Mutating a minibinder against lysozyme

The target was lysozyme from Enterobacteriaceae.

Target sequence: MPHISSRFSSACIAFIKQWQGLSLEKYRDRQGNWVIGYGHMLTPDETLTFITPDQAEAFLLDDLNSCDMLLQNCLPELNDRFQRETLIALMFSIGHQRFYH

Starting binder sequence: SEEEEEEEQLKMHIDVLIDVLLKIAGDNEKYKKKLKKIKKNLKKDKNLEEILEDLEKVVEKSSLPNKEIIEEIIEIAMELVEKMEQ

In silico complex, binder last:
């Protein structure tokens, strides 16, 4: 299974981590959603209150892969890795939750 | 400073977004001309909120395929600019 760093550049990961910040305890965002880790939105079925740093990394990888799949479906002609990662970082910063409501 | 770094990073992300739009505009020269003007204004340190508003208008009036995801990405960038100005 590929590491997050093999799928996404270290610059992309650092930008997202810096922008999102890290919370190992769930908190409510401004819209009333439960959030944990690096901006991971919890569903009602997820009963997590605390996570480890390793779990935060796993959530980040899953969320980034979801953004990448959406971008692949909507803009399949965009093949440049740097351009794709740049758009994914924007999508992830606030708006990936818009794709799951 | 951290604030200057965040603004420069967001500016780079917006510049890349414009380059992506230029690529998918293909042969639509009217569109490319508008996008190139916005890119020039970005280099001149025009207000980022104004840059994004101009970009949103260009994309909204476009016939670009899958423009809805692009419009959502622009809205996200606008929210990031608003957060930086706090």
């Amino acid at each position: 299974m590929p590491h997050i760093s093999s799928r996404f550049s270290s610059a992309c990961i650092a930008f997202i981590k810096q922008w999102q910040g890290l919370s190992l305890e769930k908190y409510r965002d401004r819209q009333g959603n439960w959030v944990i880790g690096y901006g991971h939105m919890l569903t009602p079925d997820e009963t997590l209150t605390f996570i480890t740093p390793d779990q935060a990394e796993a959530f980040l990888l899953d969320d980034l892969n979801s953004c990448d799949m959406l971008l692949q479906n909507c803009l399949p002609e965009l093949n440049d890795r740097f351009q794709r990662e740049t758009l994914i970082a924007l999508m992830f910063s606030i708006g990936h939750q818009r794709f799951y409501h | 400073s951290e604030e200057e770094e965040e603004e420069e990073q967001l500016k780079m992300h917006i510049d890349v977004l414009i380059d992506v739009l230029l690529k998918i505009a293909g042969d639509n020269e009217k569109y490319k001309k508008k996008l190139k003007k916005i890119k020039k204004n970005l280099k001149k340190d025009k207000n980022l909120e104004e840059i994004l508003e101009d970009l949103e208008k260009v994309v909204e009036k476009s016939s670009l395929p899958n423009k809805e995801i692009i419009e959502e990405i622009i809205e996200i960038a606008m929210e990031l600019v608003e957060k930086m100005e706090q």

All structures and binding outcomes here were computed rather than measured, and experiments might disagree with them.

Candidate 1. L10V+I69F changed two binder helices. L10, in helix 1, had grazed target L90, while I69, in helix 4, had rested against target L70 and C74. The variant was predicted to bind more strongly than the starting design and became the parent sequence. V10 made no lasting contact, but F69 kept the isoleucine's partners and added target L71, L75, M91 and F99. The larger ring probably filled this hydrophobic patch better, although the two mutations were not separated.

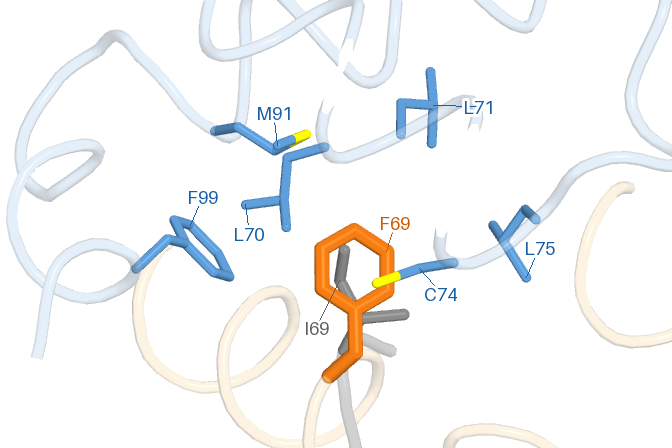
I69F beside target L70, L71, C74, L75, M91 and F99, with the old side chain gray, the new one orange and target residues blue. Dashes in these pictures mark polar contacts in a single prediction; the description keeps to bonds found in a majority of the models.

Candidate 2. E5I replaced a helix 1 glutamate that had no stable contact with the target. The predicted verdict on binding was little change, and the parent sequence was kept. I5 reached target W19, but binder E6 lost that contact, and binder E72 lost a salt bridge to target R98. The gain and losses may have cancelled.

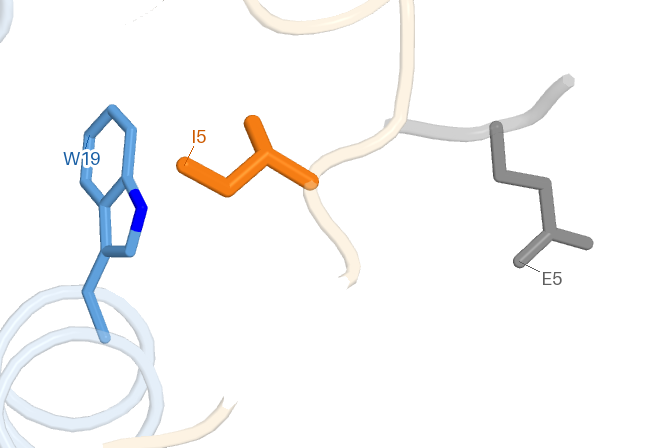
E5I near target W19, with the old binder overlaid on the new pose.

Candidate 3. E6V+F69I altered E6, which lay against target W19 from helix 1, and F69, which covered the target patch around C74 and M91. Predicted binding trailed that of the parent sequence, so neither mutation was retained. V6 only brushed target Q18 and W19, and I69 reached just target L70 and C74. Losing the ring was a plausible cause, though E6V may have contributed.

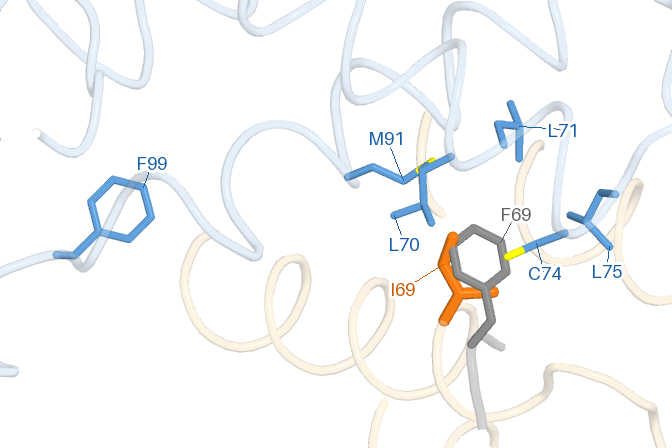
F69I among target L70, L71, C74, L75, M91 and F99.

Candidate 4. D19N+I73L changed D19 in helix 1, which had skimmed target Q83, and I73 in helix 4, which had contacted target L90 and M91. With these mutations, modelled binding appeared unaffected, and the parent sequence stayed. N19 remained marginal, L73 lost target M91, and binder M12 gained target T86. Both substitutions roughly preserved size, which probably made them easy to accommodate.

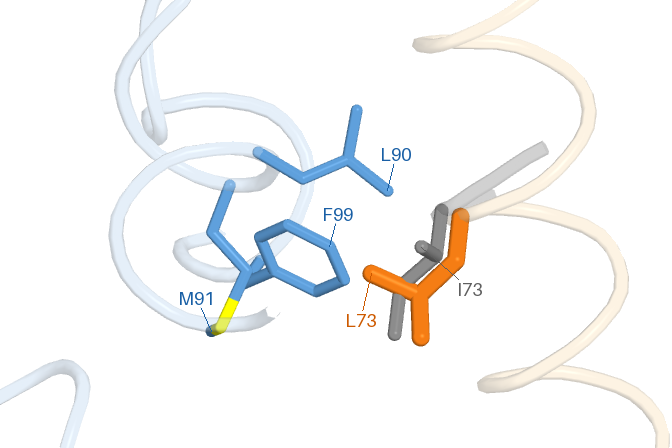
I73L beside target L90, M91 and F99.

Candidate 5. F69S put serine in place of the helix 4 ring that contacted target L70, L71, C74, L75, M91 and F99. As a result, much of the predicted affinity was lost, and the mutation was discarded. The binder could no longer be placed reliably on the target. This single mutation isolated the importance of position 69: a small, polar side chain presumably could not cover so broad a nonpolar surface.

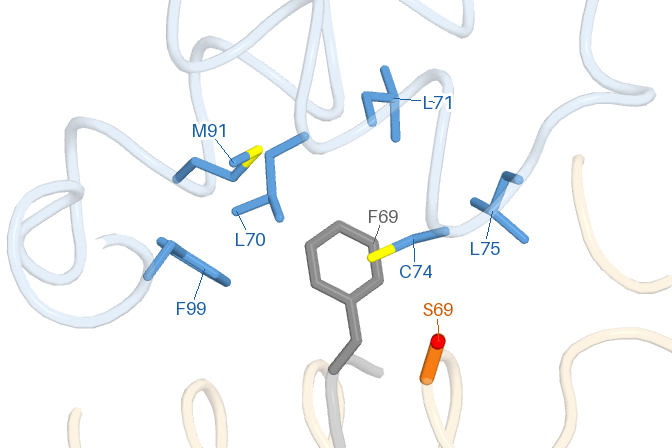
F69S with target L70, L71, C74, L75, M91 and F99.

Candidate 6. K23R+E72R introduced two arginines. K23, in helix 1, had hydrogen-bonded to target Q83; E72, in helix 4, had touched target F99 and formed a salt bridge with target R98. Modelled with the target, the variant seemed a far weaker binder and was dropped. No dependable bound arrangement emerged. Repulsion between binder R72 and target R98 was one possible cause, and disruption of the hydrogen bond another.

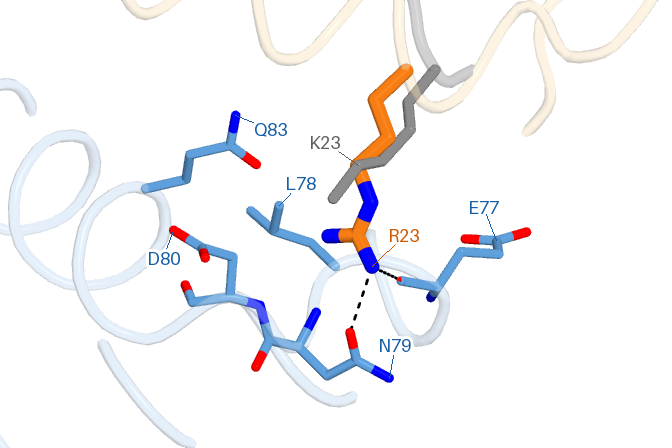
K23R near target E77, L78, N79, D80 and Q83.

Candidate 7. V16D+L17M changed neighbors in helix 1. V16 had nestled against target F82, Q83 and T86, and L17 against target L87. The variant was expected to bind far more weakly than the parent sequence and was set aside. Its placement was too uncertain to assign contacts. Burying a charged aspartate is usually costly and may have been so here, but the methionine's effect remained unknown.

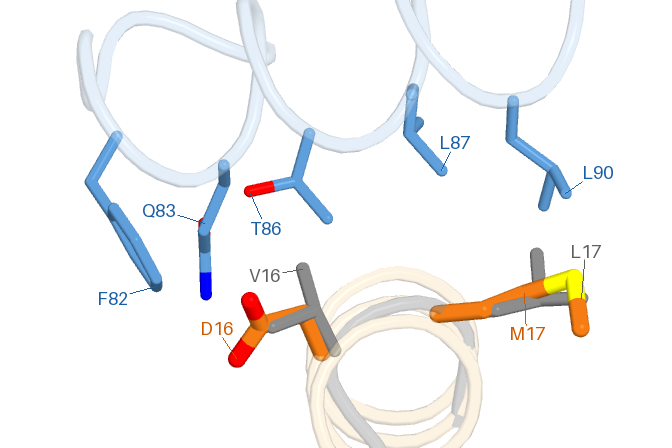
V16D+L17M overlaid on the earlier design's pose, with target F82, Q83, T86, L87 and L90.

Candidate 8. V16S+I76Y changed the same valine along with I76 in helix 4, which had contacted target L90, M91, G95, R98 and F99. The computed verdict was much poorer binding, and the parent sequence stood. S16 kept target T86 but lost F82 and Q83. Y76 lay against target I94, R98 and F99, and nearby contacts shifted, with binder E72 losing target R98 and F99. Serine may have been too small, tyrosine too bulky, or both.

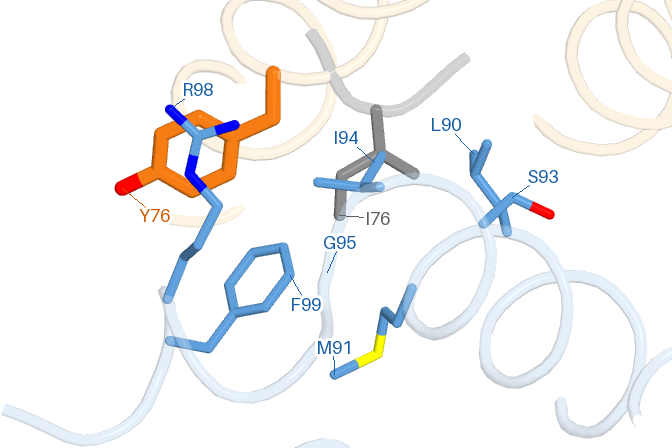
I76Y among target L90, M91, S93, I94, G95, R98 and F99.

Candidate 9. N66M+E79D altered N66, a loop residue that touched target C74 and hydrogen-bonded to its backbone, and E79, which formed a salt bridge from helix 4 to target R98. Predicted binding fell far behind that of the parent sequence, and the pair was rejected. The complex could not be modelled with confidence. Methionine lacks the hydrogen-bonding amide and aspartate has a shorter reach than glutamate, so either mutation could have been responsible.

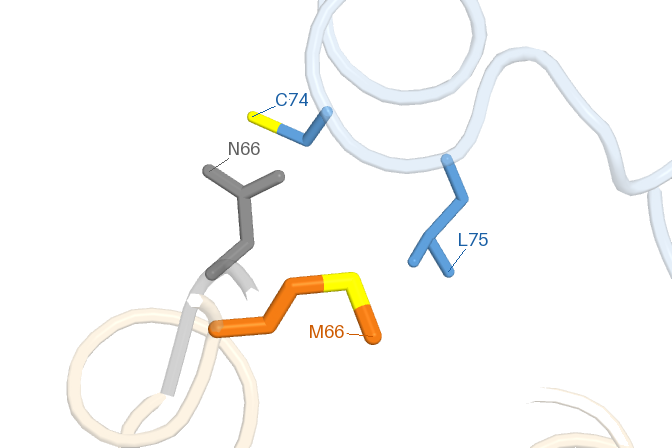
N66M near target C74 and L75, with the variant overlaid on the earlier design's pose.

Candidate 10. E6Q neutralized the helix 1 glutamate that lay against target W19. In its presence, predicted binding appeared enhanced, and this variant became the parent sequence. Q6 kept the contact, and binder M84 now met target W19 as well. A neutral amide of similar length may have been easier than a carboxylate to shield from water beside the tryptophan ring.

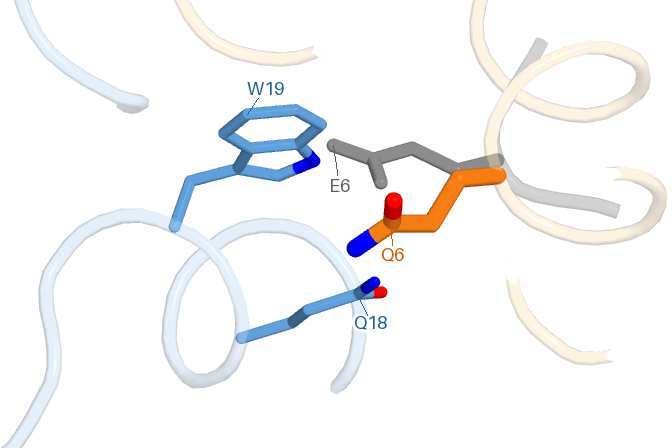
E6Q beside target Q18 and W19.

Candidate 11. V16T+I76G replaced V16, still against target F82, Q83 and T86, and I76, then against target M91, G95, R98 and F99. Predicted affinity rose as a result, and both mutations entered the parent sequence. T16 kept the valine's partners, probably because threonine, unlike serine or aspartate, shares its branched shape. G76 only grazed target L90, S93 and I94. Binder L17 switched from target L87 to L90, and binder I24 and I73 gained target L75 and F99, respectively, while binder F69 lost target L70 and binder A77 lost target L90. Removing bulk at position 76 may have let the helices settle better, consistent with the tyrosine result, but neither mutation was tested alone.

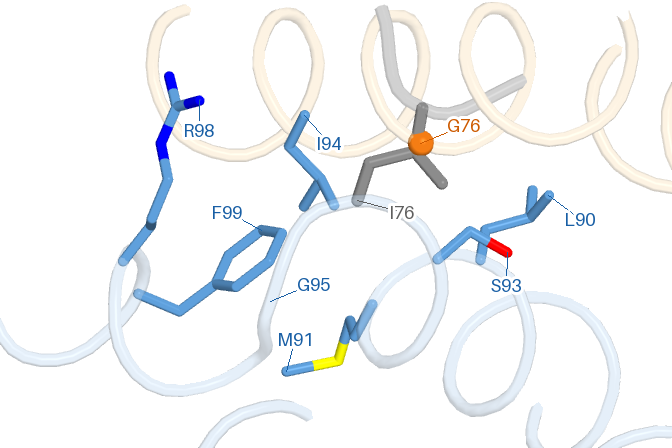
I76G among target L90, M91, S93, I94, G95, R98 and F99.

Candidate 12. K83R replaced a helix 4 lysine that leaned on target W19. In the modelled complex, the variant seemed no different as a binder, and it was not adopted. R83 kept the contact and added a hydrogen bond to the backbone of target W19, but binder M84 lost touch with that residue, perhaps offsetting the gain.

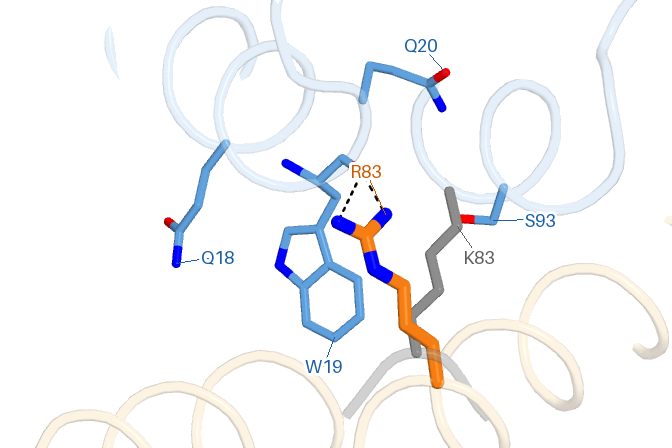
K83R with target Q18, W19, Q20 and S93.

Candidate 13. I24Q placed a polar side chain in helix 1 where isoleucine had contacted target L75. Binding was expected to be on par with that of the parent sequence, which was retained. Q24 scarcely reached target L75, while binder H13 gained target L90. The isoleucine's contact was therefore probably dispensable.

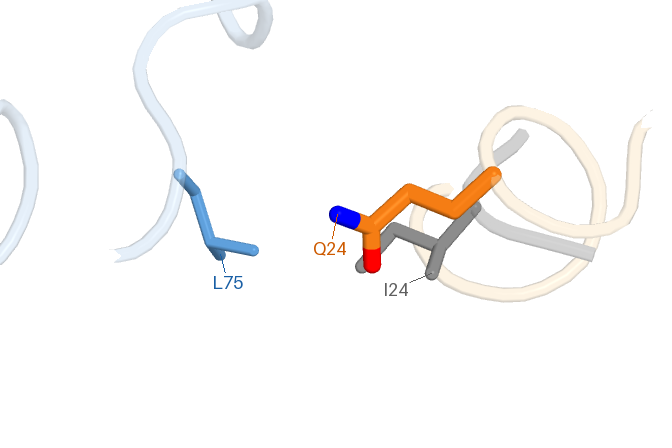
I24Q beside target L75.

Candidate 14. E72G+M84V shortened two helix 4 residues: E72 had touched target F99, and M84 target W19. The predicted verdict was steady binding, and neither mutation was kept. G72 only skirted target I94, R98 and F99, V84 still met target W19, and binder H13 gained target L90. The glutamate, which no longer bridged to target R98 in this parent sequence, apparently contributed little.

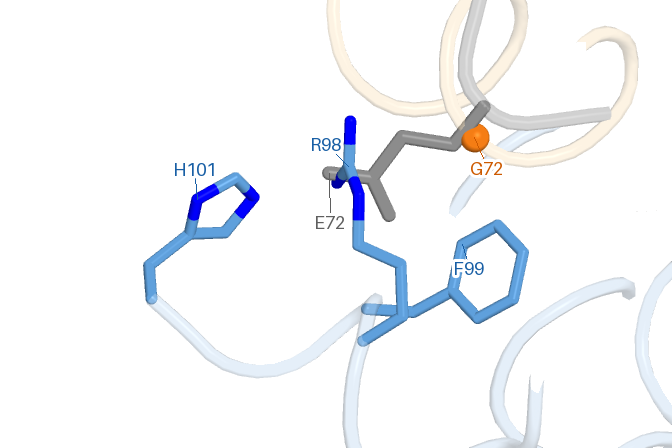
E72G near target R98, F99 and H101.

Candidate 15. N41D+K83R changed N41 in helix 2, which had no persistent target contact, and K83, which rested on target W19. Computed binding resembled that of the parent sequence, which remained in place. D41 likewise found no partner, and R83 again bonded to the backbone of target W19 as binder M84 lost its contact. The added negative charge probably lay too far from the target to matter.

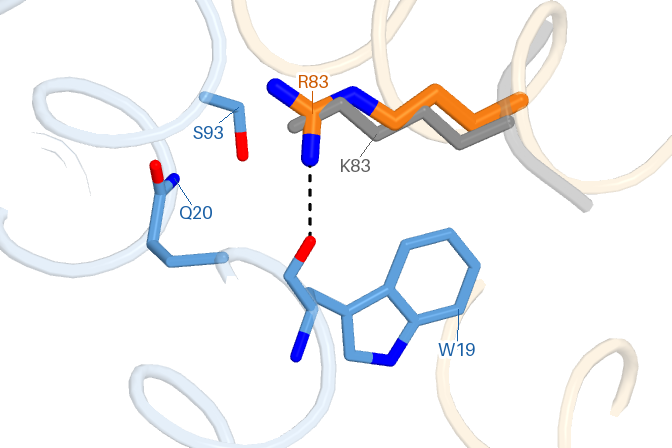
K83R beside target W19, Q20 and S93.

Candidate 16. Y31T+K83R combined the same mutation beside target W19 with replacement of Y31, another helix 2 residue lacking a regular target partner. With both present, predicted binding appeared unaffected, and the parent sequence was unchanged. T31 stayed out of the interface, and R83 formed its backbone hydrogen bond. Binder Q6 and M84 lost target W19, and binder E79 lost a salt bridge to target R30. The contacts did not explain why these losses cost so little.

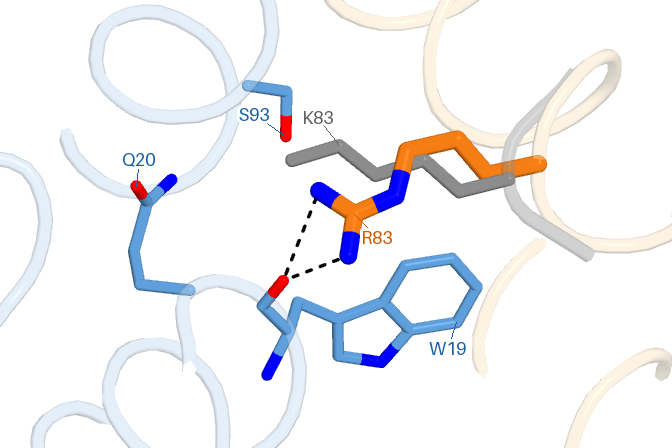
K83R with target W19, Q20 and S93.

The best design overall was candidate 11, carrying E6Q+L10V+V16T+I69F+I76G. It was predicted to bind far better than the starting design, and its interface was modelled with confidence.

Final binder sequence: SEEEEQEEQVKMHIDTLIDVLLKIAGDNEKYKKKLKKIKKNLKKDKNLEEILEDLEKVVEKSSLPNKEFIEEIIEGAMELVEKMEQ

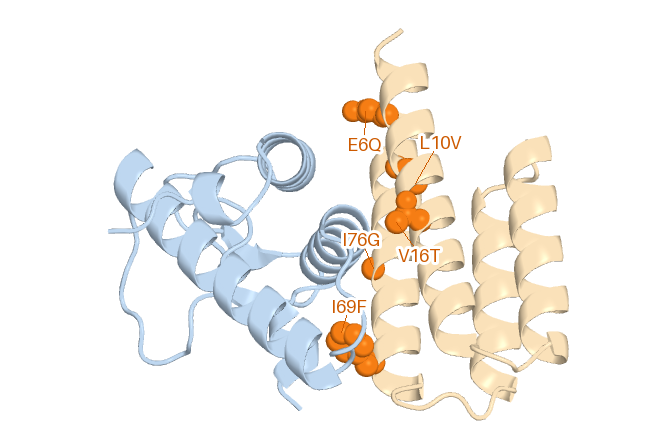
The whole final complex, with the target pale blue, the binder pale orange and side chains that differ from the start as orange spheres.

The predictions favored a mostly hydrophobic interface carried by binder helices 1 and 4. The clearest preference was for a large nonpolar side chain, phenylalanine, at position 69, facing target L71, C74, L75, M91 and F99. Aliphatic residues at binder positions 17, 20, 73 and 80 covered the surface around target L87 and L90. Neutral glutamine was preferred to glutamate at position 6, beside target W19, and a small branched residue at 16 worked well together with glycine at 76. Binder K23 and N66 supplied hydrogen bonds, and binder E75, E79 and E82 paired with target arginines, although their individual value was not established. The predictions argued against shrinking position 69 and, less certainly because the mutations came in pairs, against aspartate or serine at 16, tyrosine at 76, positive charge at 72, and disturbing the polar contacts at 23, 66 and 79.